Engineer: How does a binder cover exposed hydrocarbon while satisfying the polar side chains around it? That is the problem at this largely helical site on the DUF3896 family protein from Ectobacillus funiculus.

The target sequence is MKKSYSYDEIKELLEQEKQKLIQQLKERKLTSKEQQTLHMSIANYEYILELVDMNHFNRGLQRSSQKKRK

The starting minibinder is SSELARQYNRFKAAIRVVGPKLSGEEKNDLVDGAIEFLAAYREFRSGEGDSAEARAELREVIREIKEVVSEFPEELRDRLMRALDRLEAAL

Predicted starting complex, target first:
């Protein structure tokens, strides 16, 4: 896959995946282990969303150097 | 499906563990790879199109991420490489 995604598209994709997991927590009868797995999966998506925001908003703030890529 | 999903979650967890220790540029490279994997993974999970092609795309993205991770400091590589190896094996 070589398709380029915009920041808005990436945020939407990740939020959609996270919301699917949140919906499962609300709607399903789950064992304690299944609940914990879903919570961990949600936390993993939340961290990746933080990295995406950092990548998009803080590029100039974290480093002054910026490589142009074609 | 459930095995691939489990290994993908472990890869995301490895990112969460290692990520805070990476430089900003390393974080950027890793998240770019994770985004590409997410896009290919969604396509594979949708069940649309040829599953062999979708699987090949996932394998290629994994290879690209391994190249990125190979440039990280030695002490930070192992968890990510193991997660990527397991992910590739689950395809």

Analyst: The structures and binding outcomes here are all predictions, with no measured affinities behind them. Each mutant is compared with the parent sequence, meaning the best binder so far.

Engineer: What does N9Y+E57Y do to the binder?

Analyst: Asn9, on helix 1, hydrogen-bonds to target Ser41 and Asn44; Glu57, on helix 3, grazes target Met1. The mutant scores far below the parent sequence. Its placement is uncertain, but tyrosine may be too bulky for position 9.

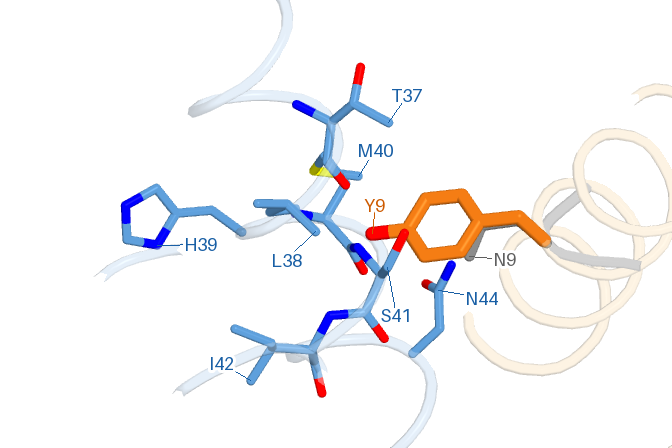
N9Y near target Ser41 and Asn44, with the old side chain gray, the new one orange and target residues blue. Each close-up shows one of several predicted models, with close polar atoms joined by dashes; the text goes by what most predictions agree on, which may be fewer bonds.

Engineer: And N28E+L38M, on helix 2?

Analyst: Asn28 hydrogen-bonds to target Asn55, and Leu38 rests against target Leu13 and Leu14. The pair is expected to reduce affinity. No reliable structure shows which mutation is responsible.

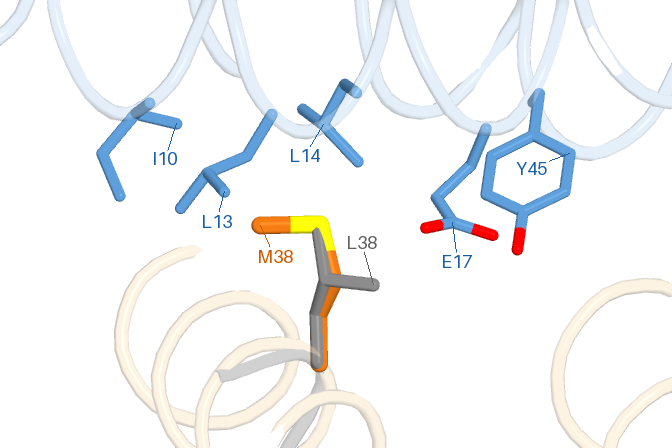
L38M beside target Leu13 and Leu14.

Engineer: What about K27V+I35V+A39F?

Analyst: Lys27 meets target Leu51, Ile35 spans target Ile10 and Val52, and Ala39 touches target Tyr5. The modelled interaction gets weaker. The geometry is unresolved, though resizing these side chains together could disturb helix 2's fit.

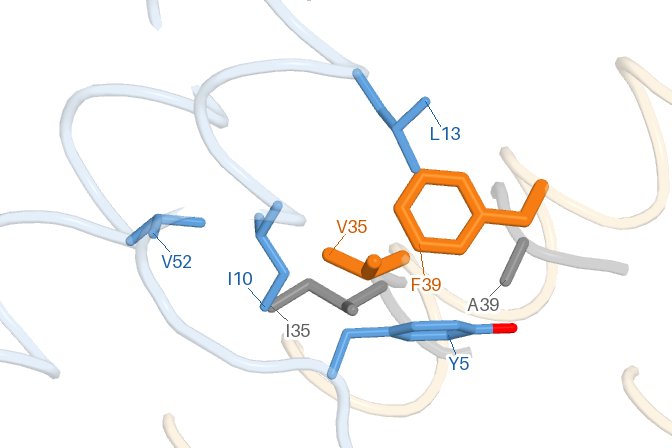
I35V+A39F with target Tyr5, Ile10 and Val52.

Engineer: How does N9Q+P20Q fare?

Analyst: Asn9 bonds to target Ser41 and Asn44, while Pro20 lies against target Tyr47. The calculation strongly disfavors this mutant and cannot place it reliably. Glutamine keeps the amide at position 9, but may overreach its partners.

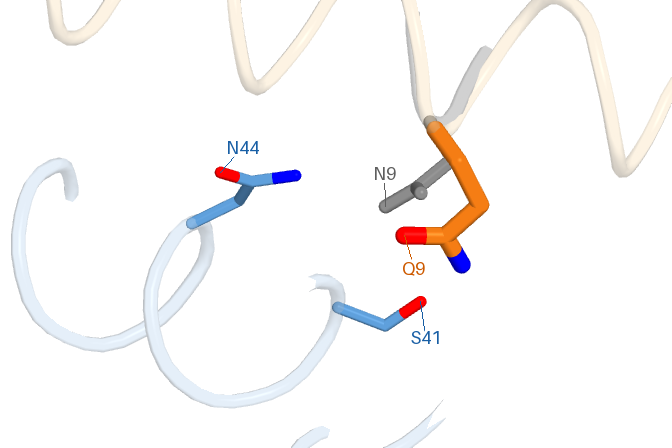
N9Q near target Ser41 and Asn44.

Engineer: And G19A+I35V?

Analyst: Gly19 brushes target Tyr47, and Ile35 covers target Ile10 and Val52. This scores below the parent sequence. Without a dependable structure, the cause stays open.

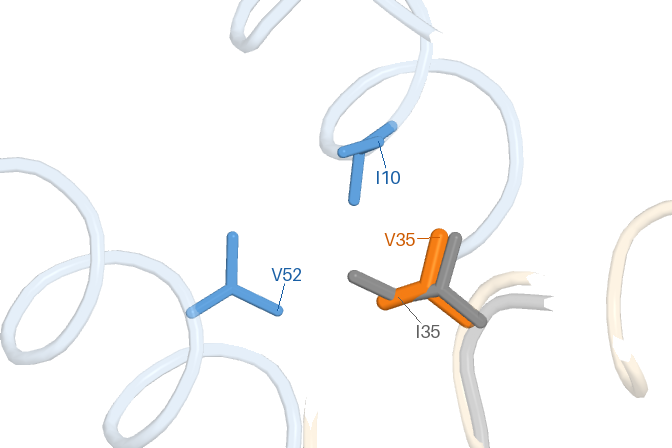
I35V beside target Ile10 and Val52.

Engineer: What happens with N9D+V31S?

Analyst: Asn9 engages target Ser41 and Asn44; Val31, on helix 2, sits against target Leu51, Val52 and Asn55. The pair is expected to enhance affinity greatly, and this becomes the parent sequence. Ser31 hydrogen-bonds to the backbone of target Leu51, while Asp9 only skims its partners. Binder Gly19 and Asp32 gain hydrogen bonds to target Tyr47 and Asn55 respectively, though binder Arg42 loses its salt bridge to target Glu17. A small hydroxyl satisfying the target backbone plausibly helps, but neither mutation is isolated.

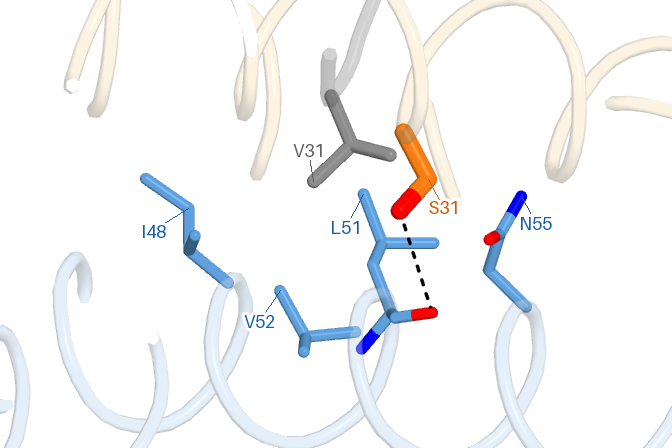
V31S among target Leu51, Val52 and Asn55.

Engineer: From there, A13R+R42N+E48N?

Analyst: Ala13 grazes target Asn44, Arg42 leans on target Leu13, and the binder's loop residue Glu48 has no lasting partner. The set is predicted to destabilize the complex severely. No clear arrangement emerges; crowding at 13 or lost reach at 42 might contribute.

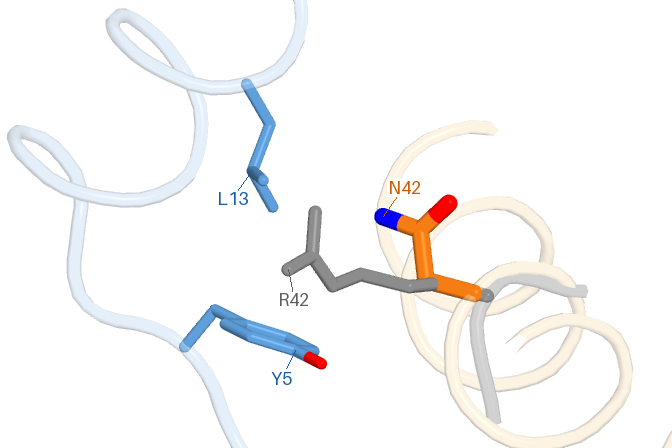
R42N near target Tyr5 and Leu13.

Engineer: What of A13T+K27F?

Analyst: Ala13 lies near target Asn44, and Lys27 runs along target Leu51 and Met54. The modelled interaction gets much weaker, with no trustworthy geometry. A rigid ring may fit less well than lysine's flexible chain.

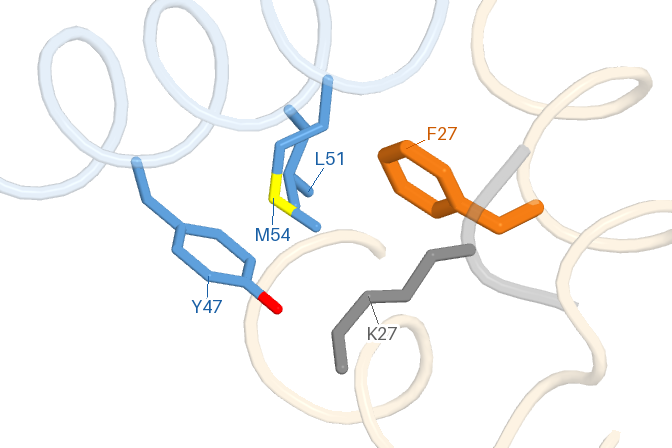
K27F with target Leu51 and Met54.

Engineer: And R16V+D32Y?

Analyst: Arg16 lies across target Ala43, Asn44 and Tyr47. Asp32 bonds to target Asn55 and pairs with target Arg59. This mutant is heavily disfavored by the calculation. Its contacts are uncertain, but lost reach at 16 and lost charge at 32 are plausible costs.

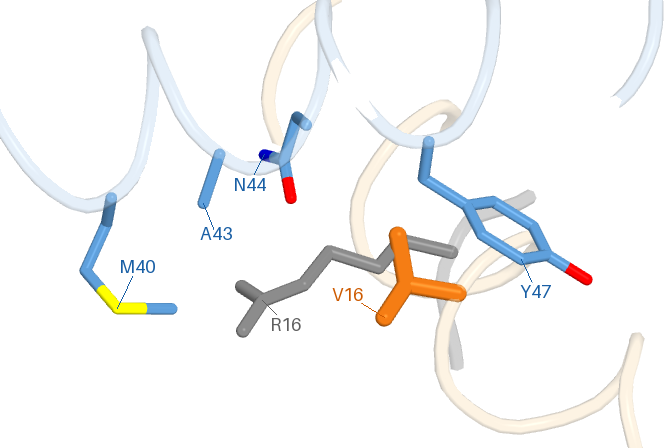
R16V beside target Ala43, Asn44 and Tyr47.

Engineer: How about N28F+L30I+A56R?

Analyst: Asn28 has a backbone hydrogen bond with target Asn55; Leu30 and Ala56 make no persistent contact. The set is predicted to stabilize the complex and is carried forward. Phe28 spreads over target Met54, Asn55, Asn58 and Arg59, Ile30 brushes target Leu51, and Arg56 stays clear. Binder Glu25 gains a salt bridge to target Arg63. The ring's broad coverage may explain the gain, though the mutations arrive together.

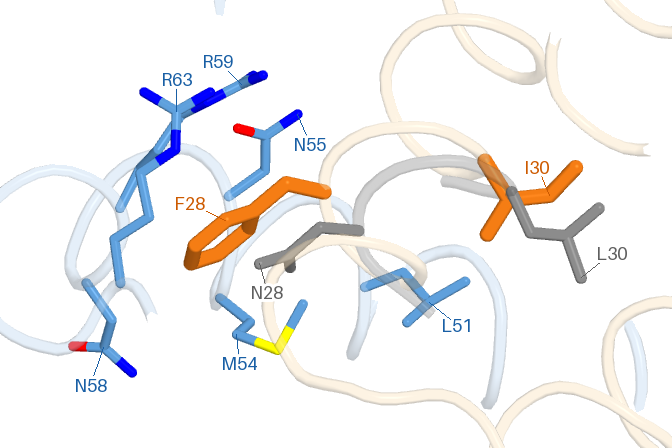
N28F+L30I with target Leu51, Met54, Asn55 and Arg59.

Engineer: What does A13T+R16K+E71Y do?

Analyst: Ala13 skims target Asn44; Arg16 hydrogen-bonds to it and covers target Ala43 and Tyr47. Glu71 is outside the interface. The mutant scores far below the new parent sequence. Thr13 gains a hydrogen bond to target Asn44, but Lys16 lacks one, and salt bridges to target Arg59 and Arg63 disappear. Lysine may be a poor substitute for arginine's broad hydrogen-bonding head.

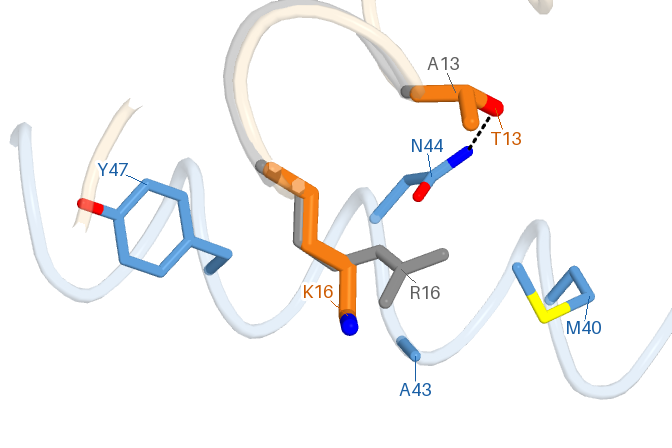
A13T+R16K near target Ala43, Asn44 and Tyr47.

Engineer: And A13T+S31V?

Analyst: Ala13 grazes target Asn44, while Ser31 hydrogen-bonds to the target's Asn55 and Leu51 backbone. The pair is expected to reduce affinity sharply. The binder shifts; Thr13 bonds to target Asn44, and Val31 merely touches target Leu51. That supports a role for the serine hydroxyl, although A13T could share the blame.

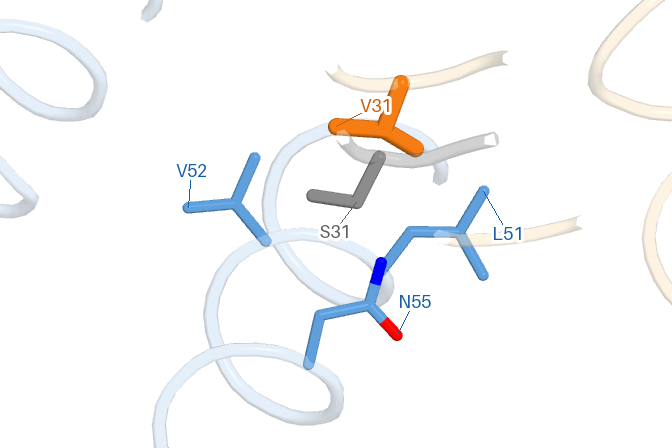
S31V beside target Leu51, Val52 and Asn55.

Engineer: What about D32Y+I35V+L38M?

Analyst: Asp32 holds target Asn55 and Arg59, Ile35 meets target Ile10 and Val52, and Leu38 meets target Ile10 and Leu14. The modelled interaction gets far weaker. In a shifted pose, Tyr32 has no steady partner, Val35 loses target Val52, and Met38 rests on target Leu13 and Leu14. Losing aspartate's polar links is a likely cost.

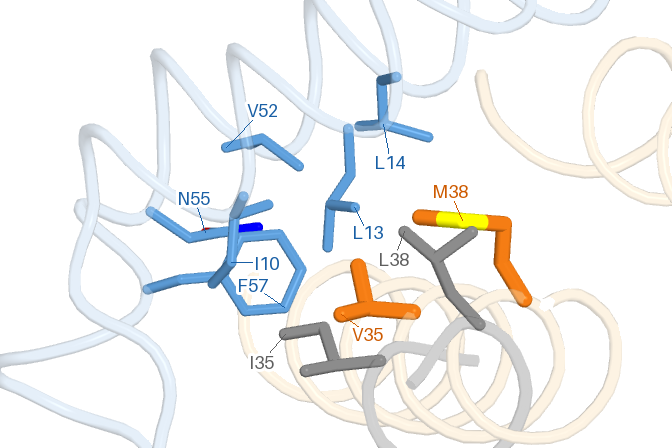
I35V+L38M among target Ile10, Leu13, Leu14 and Val52.

Engineer: How does R16V+G19V compare?

Analyst: Arg16 engages target Ala43, Asn44 and Tyr47, and Gly19 just reaches that tyrosine. The calculation strongly disfavors the pair. The binding mode is unclear; two beta-branched residues might strain helix 1 while removing arginine's contacts.

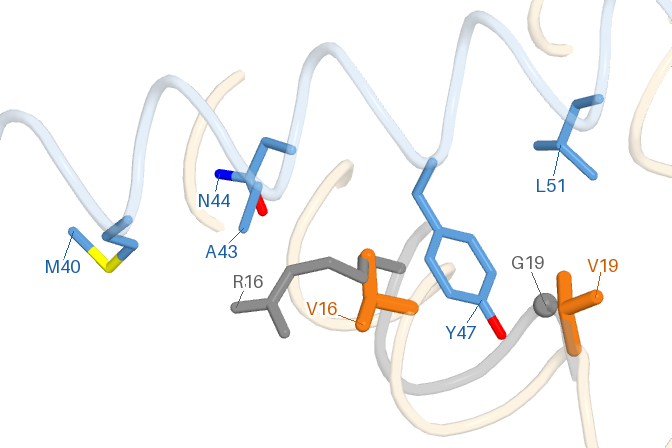
R16V+G19V near target Asn44 and Tyr47.

Engineer: And R16K+I30K+R42D?

Analyst: Arg16 bonds to target Asn44, Ile30 skims target Leu51, and Arg42 contacts target Leu13. This is predicted to destabilize the complex greatly. No firm pose results, but Asp42 could be repelled by target Glu17.

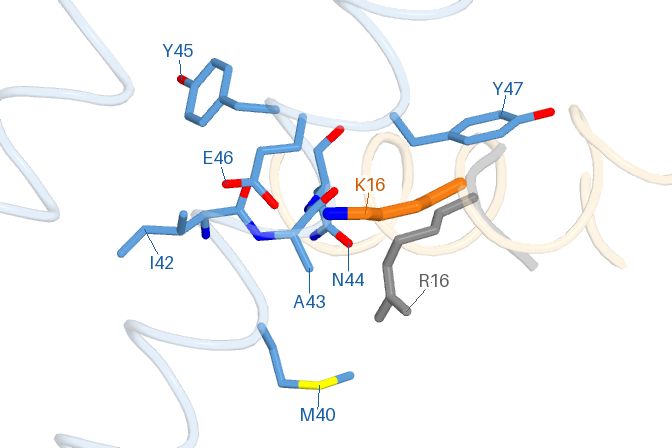
R16K with target Ala43, Asn44 and Tyr47.

Engineer: What happens with R16F+E25D?

Analyst: Arg16 supplies packing and its bond to target Asn44; Glu25 pairs with target Arg63. The mutant falls far below the parent sequence, with no settled orientation. Phenylalanine cannot supply that hydrogen bond, and aspartate may be too short for the salt bridge.

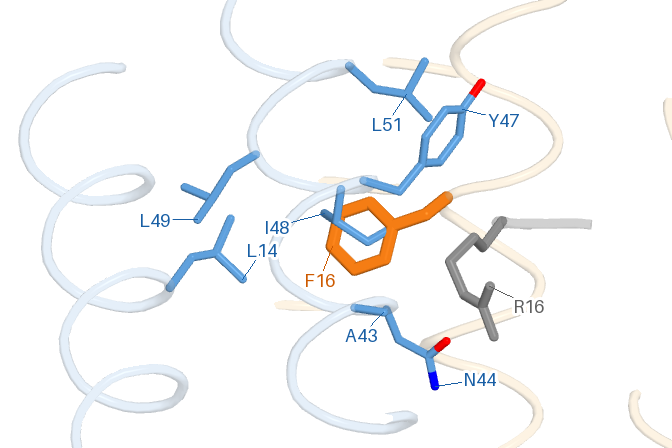
R16F beside target Ala43, Asn44 and Tyr47.

Engineer: And G19W+E43Q?

Analyst: Gly19 brushes target Tyr47; Glu43 touches target Lys3 and hydrogen-bonds to target Tyr5. These mutations are expected to reduce affinity substantially. The structure is uncertain, though tryptophan may not fit where glycine sits.

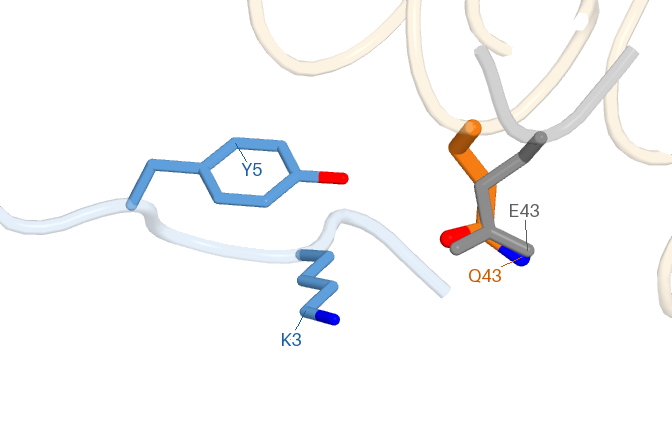
E43Q near target Lys3 and Tyr5.

Engineer: What of K27R+I35L?

Analyst: Lys27 contacts target Leu51 and Met54, and Ile35 contacts target Ile10 and Val52. The modelled interaction gets much weaker. Leu35 keeps both partners, but binder Arg27 and Phe28 miss target Met54, and the salt bridges to target Arg59 and Arg63 vanish. The start of helix 2 may sit less snugly.

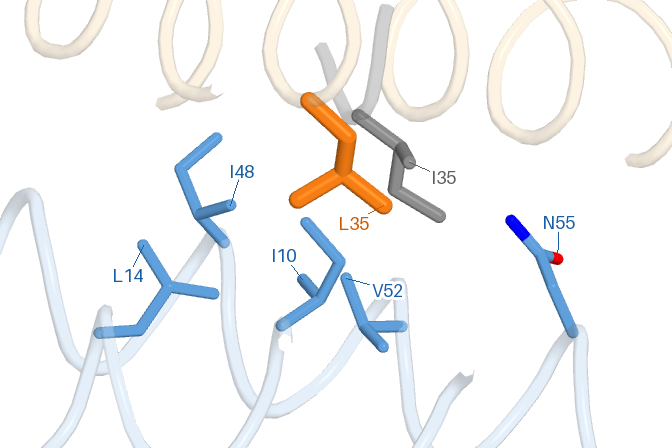
I35L with target Ile10 and Val52.

Engineer: How about I35V+A39I?

Analyst: Ile35 spans target Ile10 and Val52, and Ala39 touches target Tyr5. The calculation favors this mutant, which becomes the parent sequence. The binder shifts: Val35 keeps only target Ile10, while Ile39 reaches target Tyr5 and Leu13. Binder Arg42 gains a hydrogen bond to target Gln16, though some contacts elsewhere lapse, including Phe28's with target Met54. Since I35V also appears in disfavored mutants, the benefit probably depends on Ile39's added hydrophobic reach or on the combination.

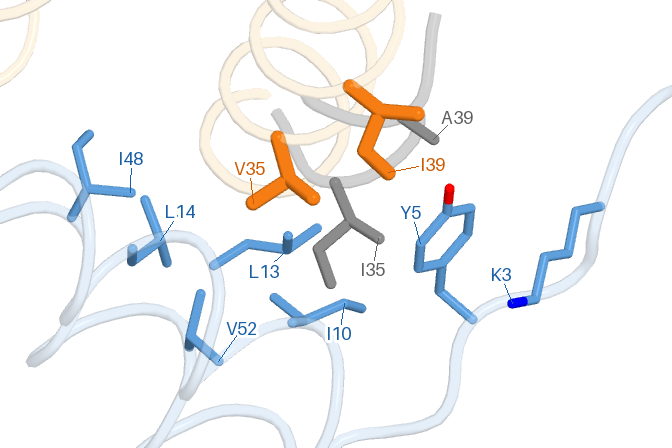
I35V+A39I among target Tyr5, Ile10, Leu13 and Val52.

Engineer: Which design comes out best overall?

Analyst: That one, which carries N9D+N28F+L30I+V31S+I35V+A39I+A56R. It scores far above the start, and its interface is confidently predicted.

Its sequence is SSELARQYDRFKAAIRVVGPKLSGEEKFDISDGAVEFLIAYREFRSGEGDSAEARRELREVIREIKEVVSEFPEELRDRLMRALDRLEAAL

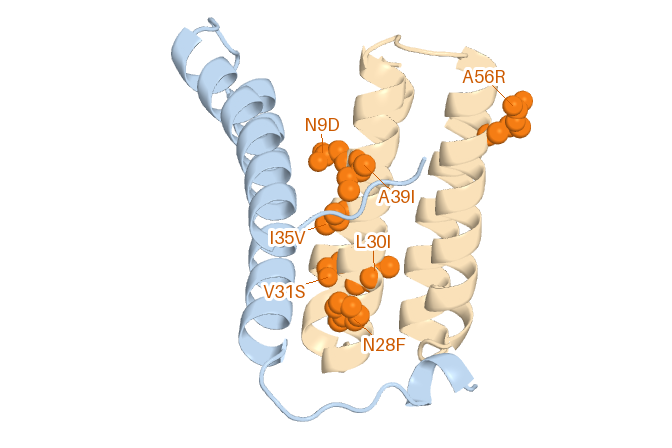
The whole final complex, with the target pale blue, the binder pale orange and side chains that differ from the start as orange spheres.

Engineer: So what does this target want from a binder?

Analyst: The predictions favor two helices that mix packing with well-placed polar groups. On helix 1, short Asp9 hydrogen-bonds to target Ser41 and Asn44 in the final model. Binder Lys12 and Ile15 lay hydrocarbon over target Tyr45, Tyr47 and Ile48, while Arg16 both covers target Tyr47 and bonds to target Asn44.

On helix 2, they favor flexible Lys27, aromatic Phe28 and small, polar Ser31 around target Leu51 and Asn55, although serine's hydrogen bonds are not evident in the final pose. Aliphatic Val35, Leu38 and Ile39 cover target Tyr5, Ile10, Leu13 and Leu14. Binder Arg42 and Arg45 pair with target Glu17, despite the like charge of target Lys20 nearby.

The predictions disfavor mutants that enlarge binder positions 9, 13 or 19, replace Arg16, Lys27 or Arg42, or put tyrosine at 32. Every mutation comes with others, so these preferences are inferences from combinations.